Side-chain swaps in a nanobody against an ACT domain-containing protein

The target is an ACT domain-containing protein: MKLKQISVFLENRKGRLKNAIHALSEAGINIRALSIADTSEFGILRMIVSDPELARRALEERNFVVRVNDVIAVEVPDEPGGLDGILGVLTDHDINVEYIYAFVEKKGEKAVVVIRTEDVDEGIRALEDAGIPVLSSDDILIL

The starting nanobody, numbered sequentially along its chain: QVQLVESGGGLVQPGRSLRLSCAASGYLFDDDIIAWYRQAPGKQRELVASIFGVDGITYADSVKGRFTISRDNGKNTVYLQMNSLKPEDTAVYYCNVEIRGYWGQGTQVTVSS

In silico complex, binder last:
């Protein structure tokens, strides 16, 4: 099953990031991974959270504009070249990687990264064909 | 690997309307921020309007109430409806995918008597 990412539109206003994080805290939602991408005008807060639907509702109640997107979570060997190997599989299948970010906690001794691709289903198929485990939403809950 | 092509510019009289289109080839995400910018001669490029997905919309104060940004259901074309055009709206208009950094080549809008 594809992993769900929450994308939150951040206006160029003081305190908007803190307000979004606070809303999740009040709803009892754990943030497993996050990344912020911004320009001088805008920001996008991307997150993997314990309860995506509750997170979406909590944020929308605070007038945030929110999207829920499909992304890939993979274990990365904690050794030189681990991530390079994973990206190599995607590149060999002509699958473009748009962005990557990491989970706060490891799964055992392995890092976990989030990968956004244009075609998530093809990305998952390529990784699985190469013997690379793709984490489900249930796998993320027990981290 | 997104290519953006703007169209719909032209020469119009003050008070008239134009509709700009930004057609994307390649993949646009449903959480991309698509923006229209404009640049007049001798001025810095400025934000005109933006849309996050289909509804997270912002406008520059100078165009509020006159300009409308929208994105079609196919999600690969973004529009800028420009009503009540003023000479001050004269510029090259560019569309852009924020963060990912793709820009079109621009379309000229000239508002003159």
């Amino acid at each position: 099953m594809k992993l769900k990412q929450i994308s939150v539109f951040l206006e160029n206003r003081k305190g908007r990031l803190k307000n979004a994080i606070h809303a999740l805290s009040e709803a009892g939602i754990n943030i497993r991974a996050l990344s912020i991408a911004d320009t001088s005008e805008f920001g996008i807060l991307r997150m993997i959270v314990s309860d995506p639907e509750l997170a979406r509702r909590a944020l929308e109640e605070r007038n945030f504009v929110v999207r829920v997107n499909d992304v890939i979570a993979v274990e990365v060997p904690d050794e030189p070249g681990g991530l390079d190997g994973i990206l190599g599989v995607l590149t060999d299948h002509d699958i473009n990687v748009e962005y990557i970010y990491a989970f706060v906690e490891k799964k055992g001794e392995k890092a976990v990264v989030v990968i956004r691709t244009e075609d998530v289903d093809e990305g998952i198929r390529a990784l699985e064909d190469a013997g690379i485990p793709v984490l489900s939403s249930d796998d993320i809950l027990i981290l | 690997q997104v290519q953006l092509v703007e169209s719909g510019g032209g020469l119009v009289q003050p008070g008239r309307s134009l509709r700009l289109s930004c057609a994307a080839s390649g993949y646009l995400f449903d959480d991309d921020i698509i923006a229209w910018y404009r640049q007049a001669p001798g001025k810095q490029r400025e934000l005109v309007a933006s849309i996050f997905g289909v509804d997270g919309i912002t406008y520059a104060d100078s165009v509020k109430g006159r300009f409308t940004i929208s994105r079609d259901n196919g999600k690969n074309t973004v529009y800028l409806q420009m009503n009540s055009l003023k000479p001050e709206d004269t510029a090259v208009y560019y569309c852009n995918v924020e963060i990912r950094g793709y820009w079109g080549q621009g379309t000229q809008v000239t508002v003159s008597s």

All structures and outcomes here come from computation, and none reflects a measured affinity.

1. Binder Y27 packs against target E118 and hydrogen-bonds to its backbone, S50 rests on target F42, and I99 meets target A37, D38 and I44. What does Y27W/S50K/I99F do? Prediction: It is computed to be unfavorable, so the starting design remains the parent, the design on which the next swaps are made. The larger side chains touch more of the target, but W27 lacks the hydrogen bond and binder L47 loses target F42. K50 also puts a charge against target F9 and F42, which may suit those rings poorly.

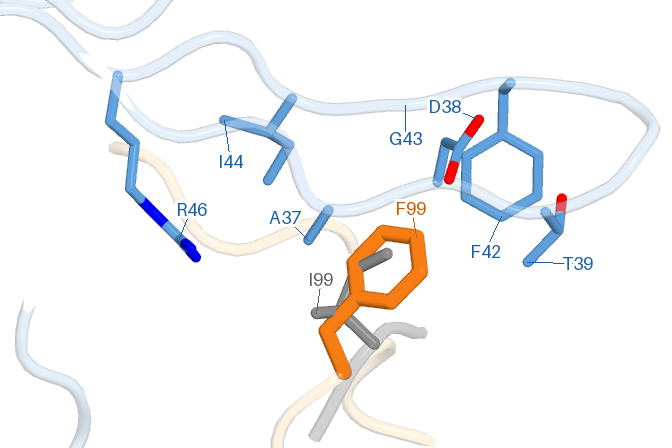
I99F near target A37, D38, T39, F42 and I44, with the old side chain gray, the new one orange and target residues blue. Dashes in these pictures mark polar contacts in a single prediction; only those that persist from model to model count as bonds in the text.

2. Binder D31 hydrogen-bonds to target S7 and forms a salt bridge with target R116. Binder F52 covers target S7, F9, I44, V65 and R67, while G56 grazes target F9 and V65. How does D31S/F52Y/G56I fare? Prediction: A large predicted loss leaves the parent in place. The variant cannot be placed reliably on the target. Losing the charge or crowding the F9 patch could be responsible.

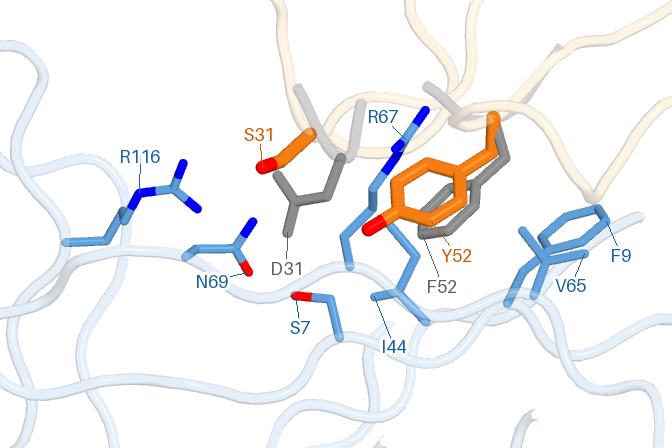
F52Y and D31S laid onto the parent's pose, near target S7, F9, I44 and R116.

3. Binder I33 sits against target F9, F42 and I44, and D55 only brushes target V65. What follows from I33T/D55N? Prediction: The pair is predicted to weaken binding sharply and is dropped. No dependable pose emerges. Threonine is smaller and more polar than isoleucine, so it plausibly fits this hydrophobic cluster less well, though D55N may contribute.

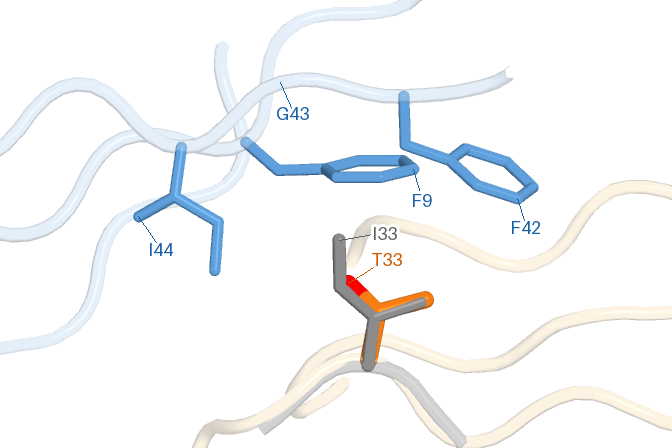
I33T overlaid on the parent's pose, beside target F9, F42 and I44.

4. Binder F29 lies against target E98, R116 and E118, while G53 scarcely reaches target R67. What is the effect of F29Y/G53A? Prediction: The predicted effect is positive, and this variant becomes the parent. Y29 keeps the ring's contacts, adds target T117 and hydrogen-bonds to the backbone of target E118. The methyl group of A53 rests on target R67. Both additions probably extend an existing fit, but their contributions cannot be separated.

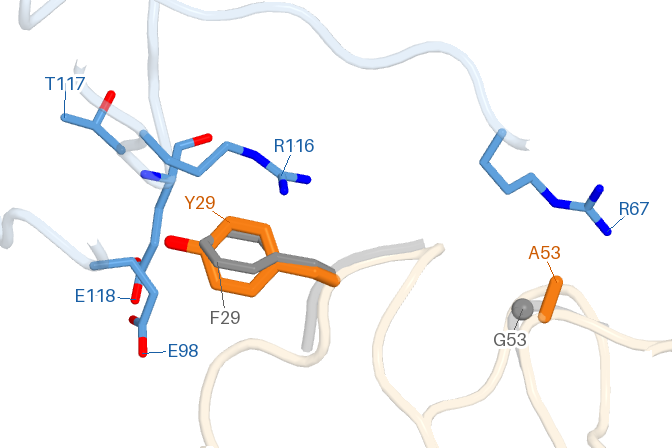
F29Y and G53A with target R67, E98, R116, T117 and E118.

5. Binder Y27 contacts target E118, G56 skims target F9 and V65, and R100 forms a salt bridge with target E98. How does Y27A/G56N/R100N compare with the parent? Prediction: It is predicted to be severely damaging and is not kept. A27 still touches target E118, N56 meets target F9 and V65, and binder D31 gains target R46 and N69. Neutral N100, however, hardly reaches target E98. Losing that salt bridge and the Y27 ring may outweigh the additions.

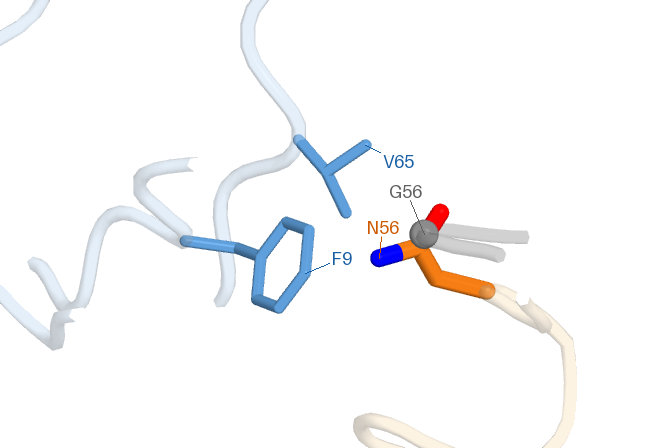
G56N beside target F9 and V65.

6. Binder I33 nestles among target F9, F42 and I44, with G56 just within reach of target F9 and V65. What happens with I33Y/G56L? Prediction: The swaps are computed to be strongly unfavorable, and the parent stands. The complex is too uncertain for contacts to be assigned. Both swaps add bulk beside target F9, so crowding is a reasonable guess.

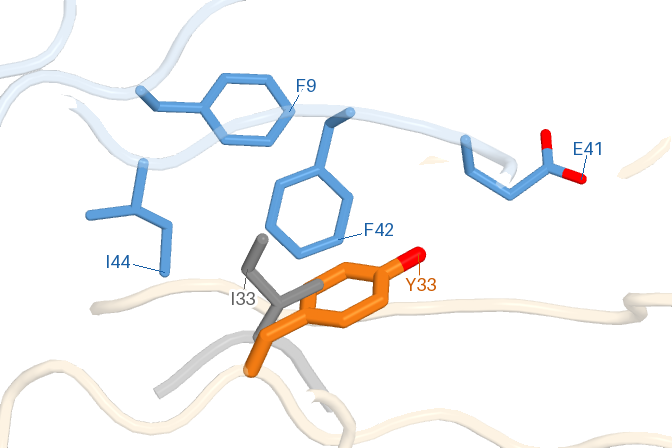
I33Y with target F9, E41, F42 and I44.

7. Binder Y29 touches target E98, R116, T117 and E118, hydrogen-bonding to the backbone of the last. Binder I34 has no stable target contact, and V54 grazes target R67. What does Y29F/I34V/V54N bring? Prediction: It brings a predicted loss and is set aside. None of the new residues holds a steady contact, and binder R100 stops packing against target E98. The missing hydroxyl may matter, but F29 did pack in the starting design, so the other swaps may have shifted the loop.

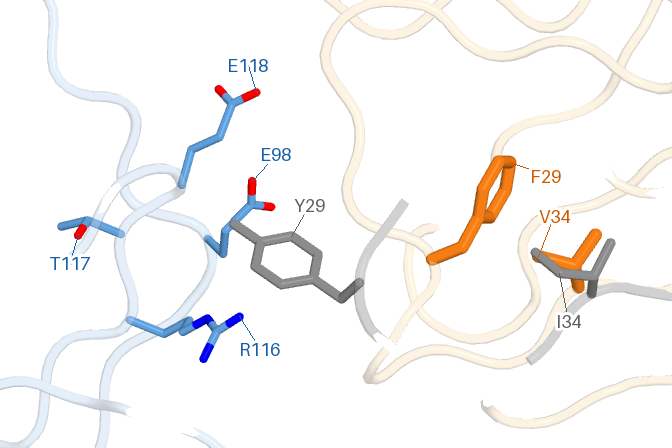
Y29F and I34V, shown with target E98, R116, T117 and E118.

8. Binder I33 and F52 share target F9 and I44; the former also meets target F42, and the latter target S7, V65 and R67. How does I33E/F52S turn out? Prediction: The predicted effect is strongly negative, so the parent is unchanged. No trustworthy binding arrangement is found. A carboxylate and a small hydroxyl side chain probably leave the hydrophobic patch without a suitable partner.

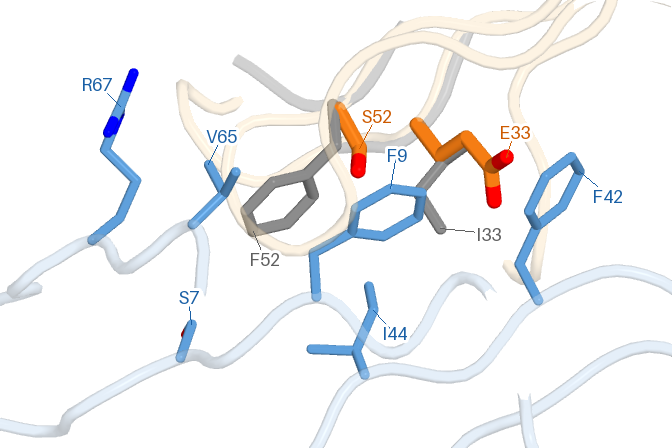
F52S and I33E laid onto the parent's pose, near target F9, F42, I44 and V65.

9. Binder D55 now forms a salt bridge with target R67, and the binder's own E98 lies against target T39 and F42. What comes of D55E/E98G? Prediction: The pair is predicted to strengthen binding and is carried forward. The longer E55 keeps the bridge and reaches target V65. G98 only brushes target F42, but binder I99 now packs there, binder Y37 hydrogen-bonds to target E41, and binder T58 meets target F9. Removing an acid near target E41 may let these neighbors settle closer, although either swap could supply the gain.

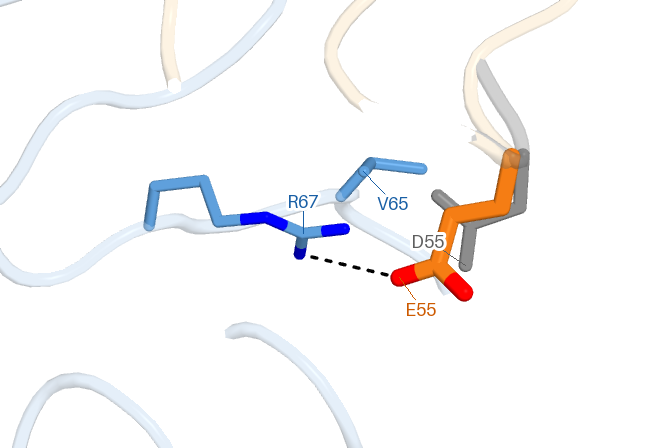
D55E beside target V65 and R67.

10. Binder S50 rests on target F42, while V54 lightly touches target R67 and G56 skims target F9 and V65. What does S50P/V54E/G56A do? Prediction: It is computed to be favorable and becomes the parent. P50 contacts both target F9 and F42, whereas E54 and A56 have no lasting contacts. Binder D31 trades target R67 for I44, N69 and a salt bridge with R46. Binder I33 loses target I44, and E55 loses its salt bridge. Proline's nonpolar ring plausibly suits the two aromatics, but no variant tests it alone.

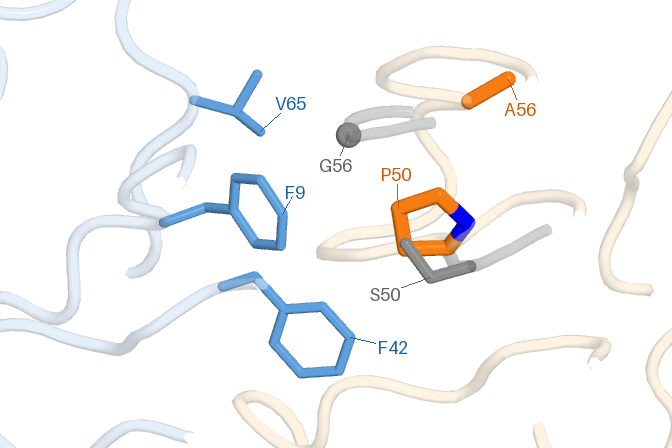
S50P and G56A with target F9, F42 and V65.

11. Binder A53 leans on target R67, and I57 lies across target F9, E11 and V65. How does A53P/I57K fare? Prediction: The predicted loss is large, and neither swap is kept. P53 still meets target R67, but K57 makes no steady contact and binder F52 loses target V66. Lysine is probably a poor cover for the nonpolar F9 and V65, and proline may also distort the loop.

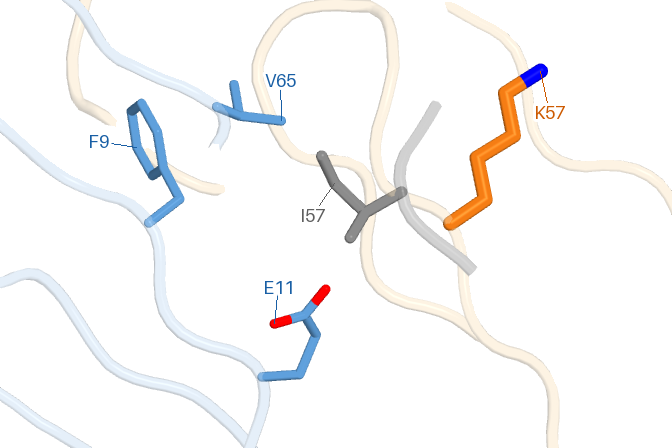
I57K with target F9, E11 and V65.

12. Binder D31 forms salt bridges with target R46 and R116 and hydrogen bonds with target S7 and Y99. Binder I33 meets target F9 and F42, and I57 meets target F9, E11 and V65. What is expected of D31K/I33N/I57F? Prediction: The set is predicted to be highly damaging, and the parent stays. No reliable pose is available to inspect. Lysine would probably be repelled by the two arginines, and asparagine is a doubtful match for the aromatic patch.

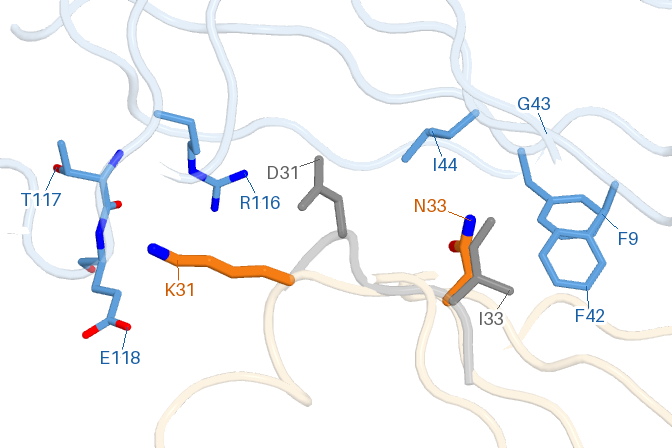
D31K and I33N overlaid on the parent's pose, with target F9, F42, I44 and R116.

13. Binder Y29 spans target E98, R116, T117 and E118, and I99 contacts target A37, D38, F42 and I44. What results from Y29N/I99F? Prediction: The predicted effect is negative, so the pair is discarded. N29 retains only target E98 and R116, while F99 adds target T39 and G43. Binder D31 loses its bridge to target R116, and binder Y37 its hydrogen bond to target E41. The extra packing apparently fails to repay the lost polar interactions.

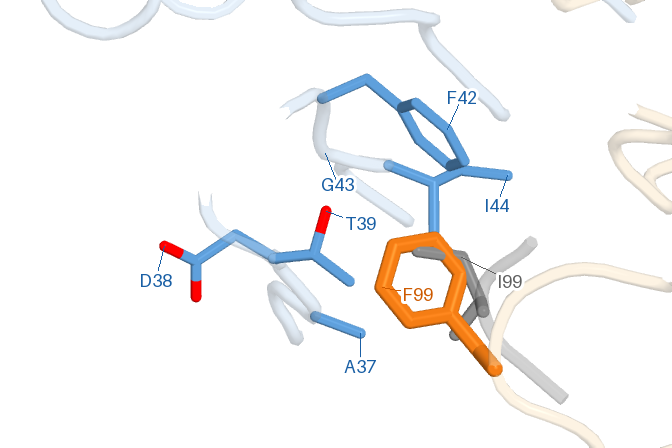
I99F among target A37, D38, T39, F42, G43 and I44.

14. Binder D30 hydrogen-bonds with target R67 and N69 and forms a salt bridge with target R116, while binder R100 pairs with target E98. What does D30Q/R100H change? Prediction: It is predicted to weaken binding greatly and is not adopted. Q30 keeps only the bond to target N69, H100 has no stable partner, and binder Y29 stops packing against target R116, T117 and E118. The two lost salt bridges probably helped hold this side of the interface in position.

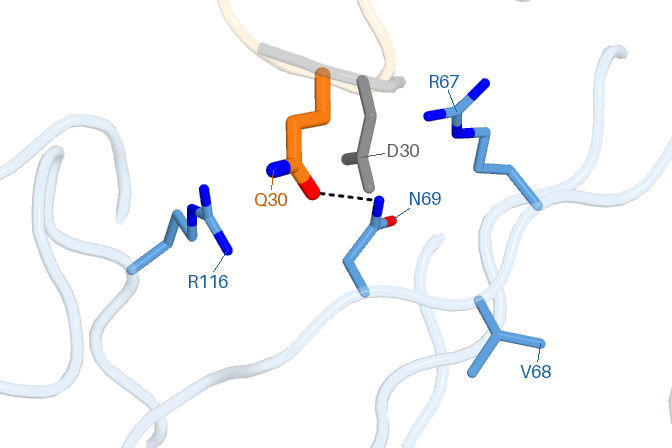
D30Q near target R67, V68, N69 and R116.

15. Binder D30 engages target R67, N69 and R116, and F52 covers target S7, F9, I44, V65, V66 and R67. How does D30H/F52Y compare? Prediction: It is computed to be far less favorable than the parent, which is retained. H30 hydrogen-bonds to target E98 and R116 but makes no salt bridge, and Y52 loses target S7 and V66. Binder Y27 and Y29 gain hydrogen bonds to target E98, while Y29 stops packing on target R116, T117 and E118. The resemblance to round 14 suggests that D30 positions this loop, though the added hydroxyl at 52 may also carry a cost.

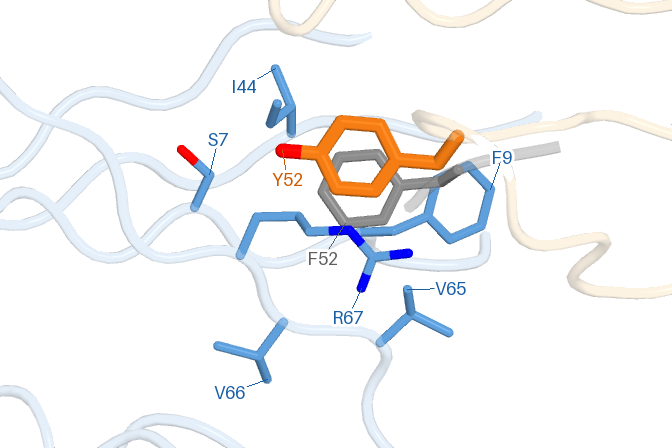
F52Y with target S7, F9, I44, V65, V66 and R67.

16. Binder Y27 and Y29 both pack against target E118 and hydrogen-bond to its backbone, and Y29 also touches target E98, R116 and T117. What follows from Y27P/Y29F? Prediction: A predicted loss follows, and the parent is kept. P27 still touches target E118 and F29 meets target E98, R116 and E118, but both hydrogen bonds disappear. Binder D30 also loses its bonds to target N69 and R116. New links from binder D31 to target N69 and binder E54 to target R67 seem insufficient to compensate.

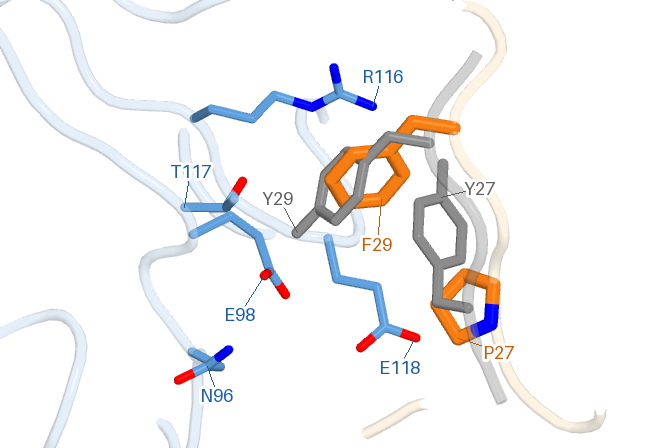
Y29F and Y27P near target E98, R116, T117 and E118.

The best design overall comes from round 10. It carries F29Y/S50P/G53A/V54E/D55E/G56A/E98G and is computed to be far more favorable than the start, with a confidently modelled interface.

Its sequence is: QVQLVESGGGLVQPGRSLRLSCAASGYLYDDDIIAWYRQAPGKQRELVAPIFAEEAITYADSVKGRFTISRDNGKNTVYLQMNSLKPEDTAVYYCNVGIRGYWGQGTQVTVSS

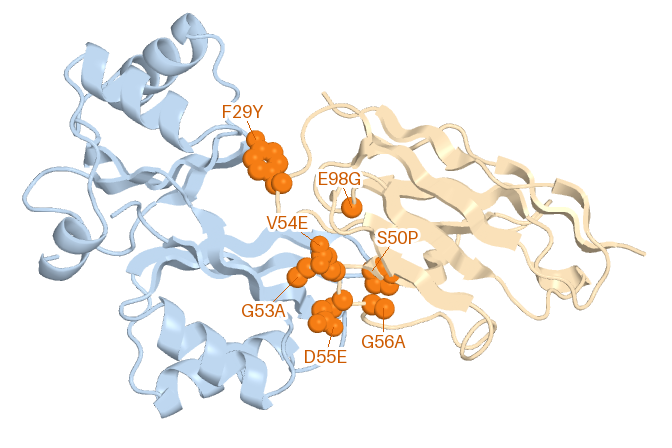
The whole final complex, with the target pale blue, the binder pale orange and side chains that differ from the start as orange spheres.

The predictions favor a binder that covers target F9, F42, I44 and V65 with closely fitting nonpolar side chains: isoleucine at binder positions 33, 57 and 99, phenylalanine at 52, leucine at 47 and proline at 50. Beside that patch they favor complementary charges, with binder D30 and D31 facing target R116, D31 also reaching target R46, and binder R100 facing target E98. Tyrosines at binder 27 and 29 combine packing with hydrogen bonds to the backbone of target E118. Small residues at binder 53 and 98 accompany predicted gains.

The predictions disfavor polar or bulkier replacements at binder 33 and 52, lysine against the aromatic patch, large side chains at 56, and removal of the charges at 30, 31 and 100 or the tyrosines at 27 and 29. Touching more of the target, as phenylalanine at binder 99 does, is no assurance of a predicted gain. Because every round combines swaps, each preference for a single position remains an inference.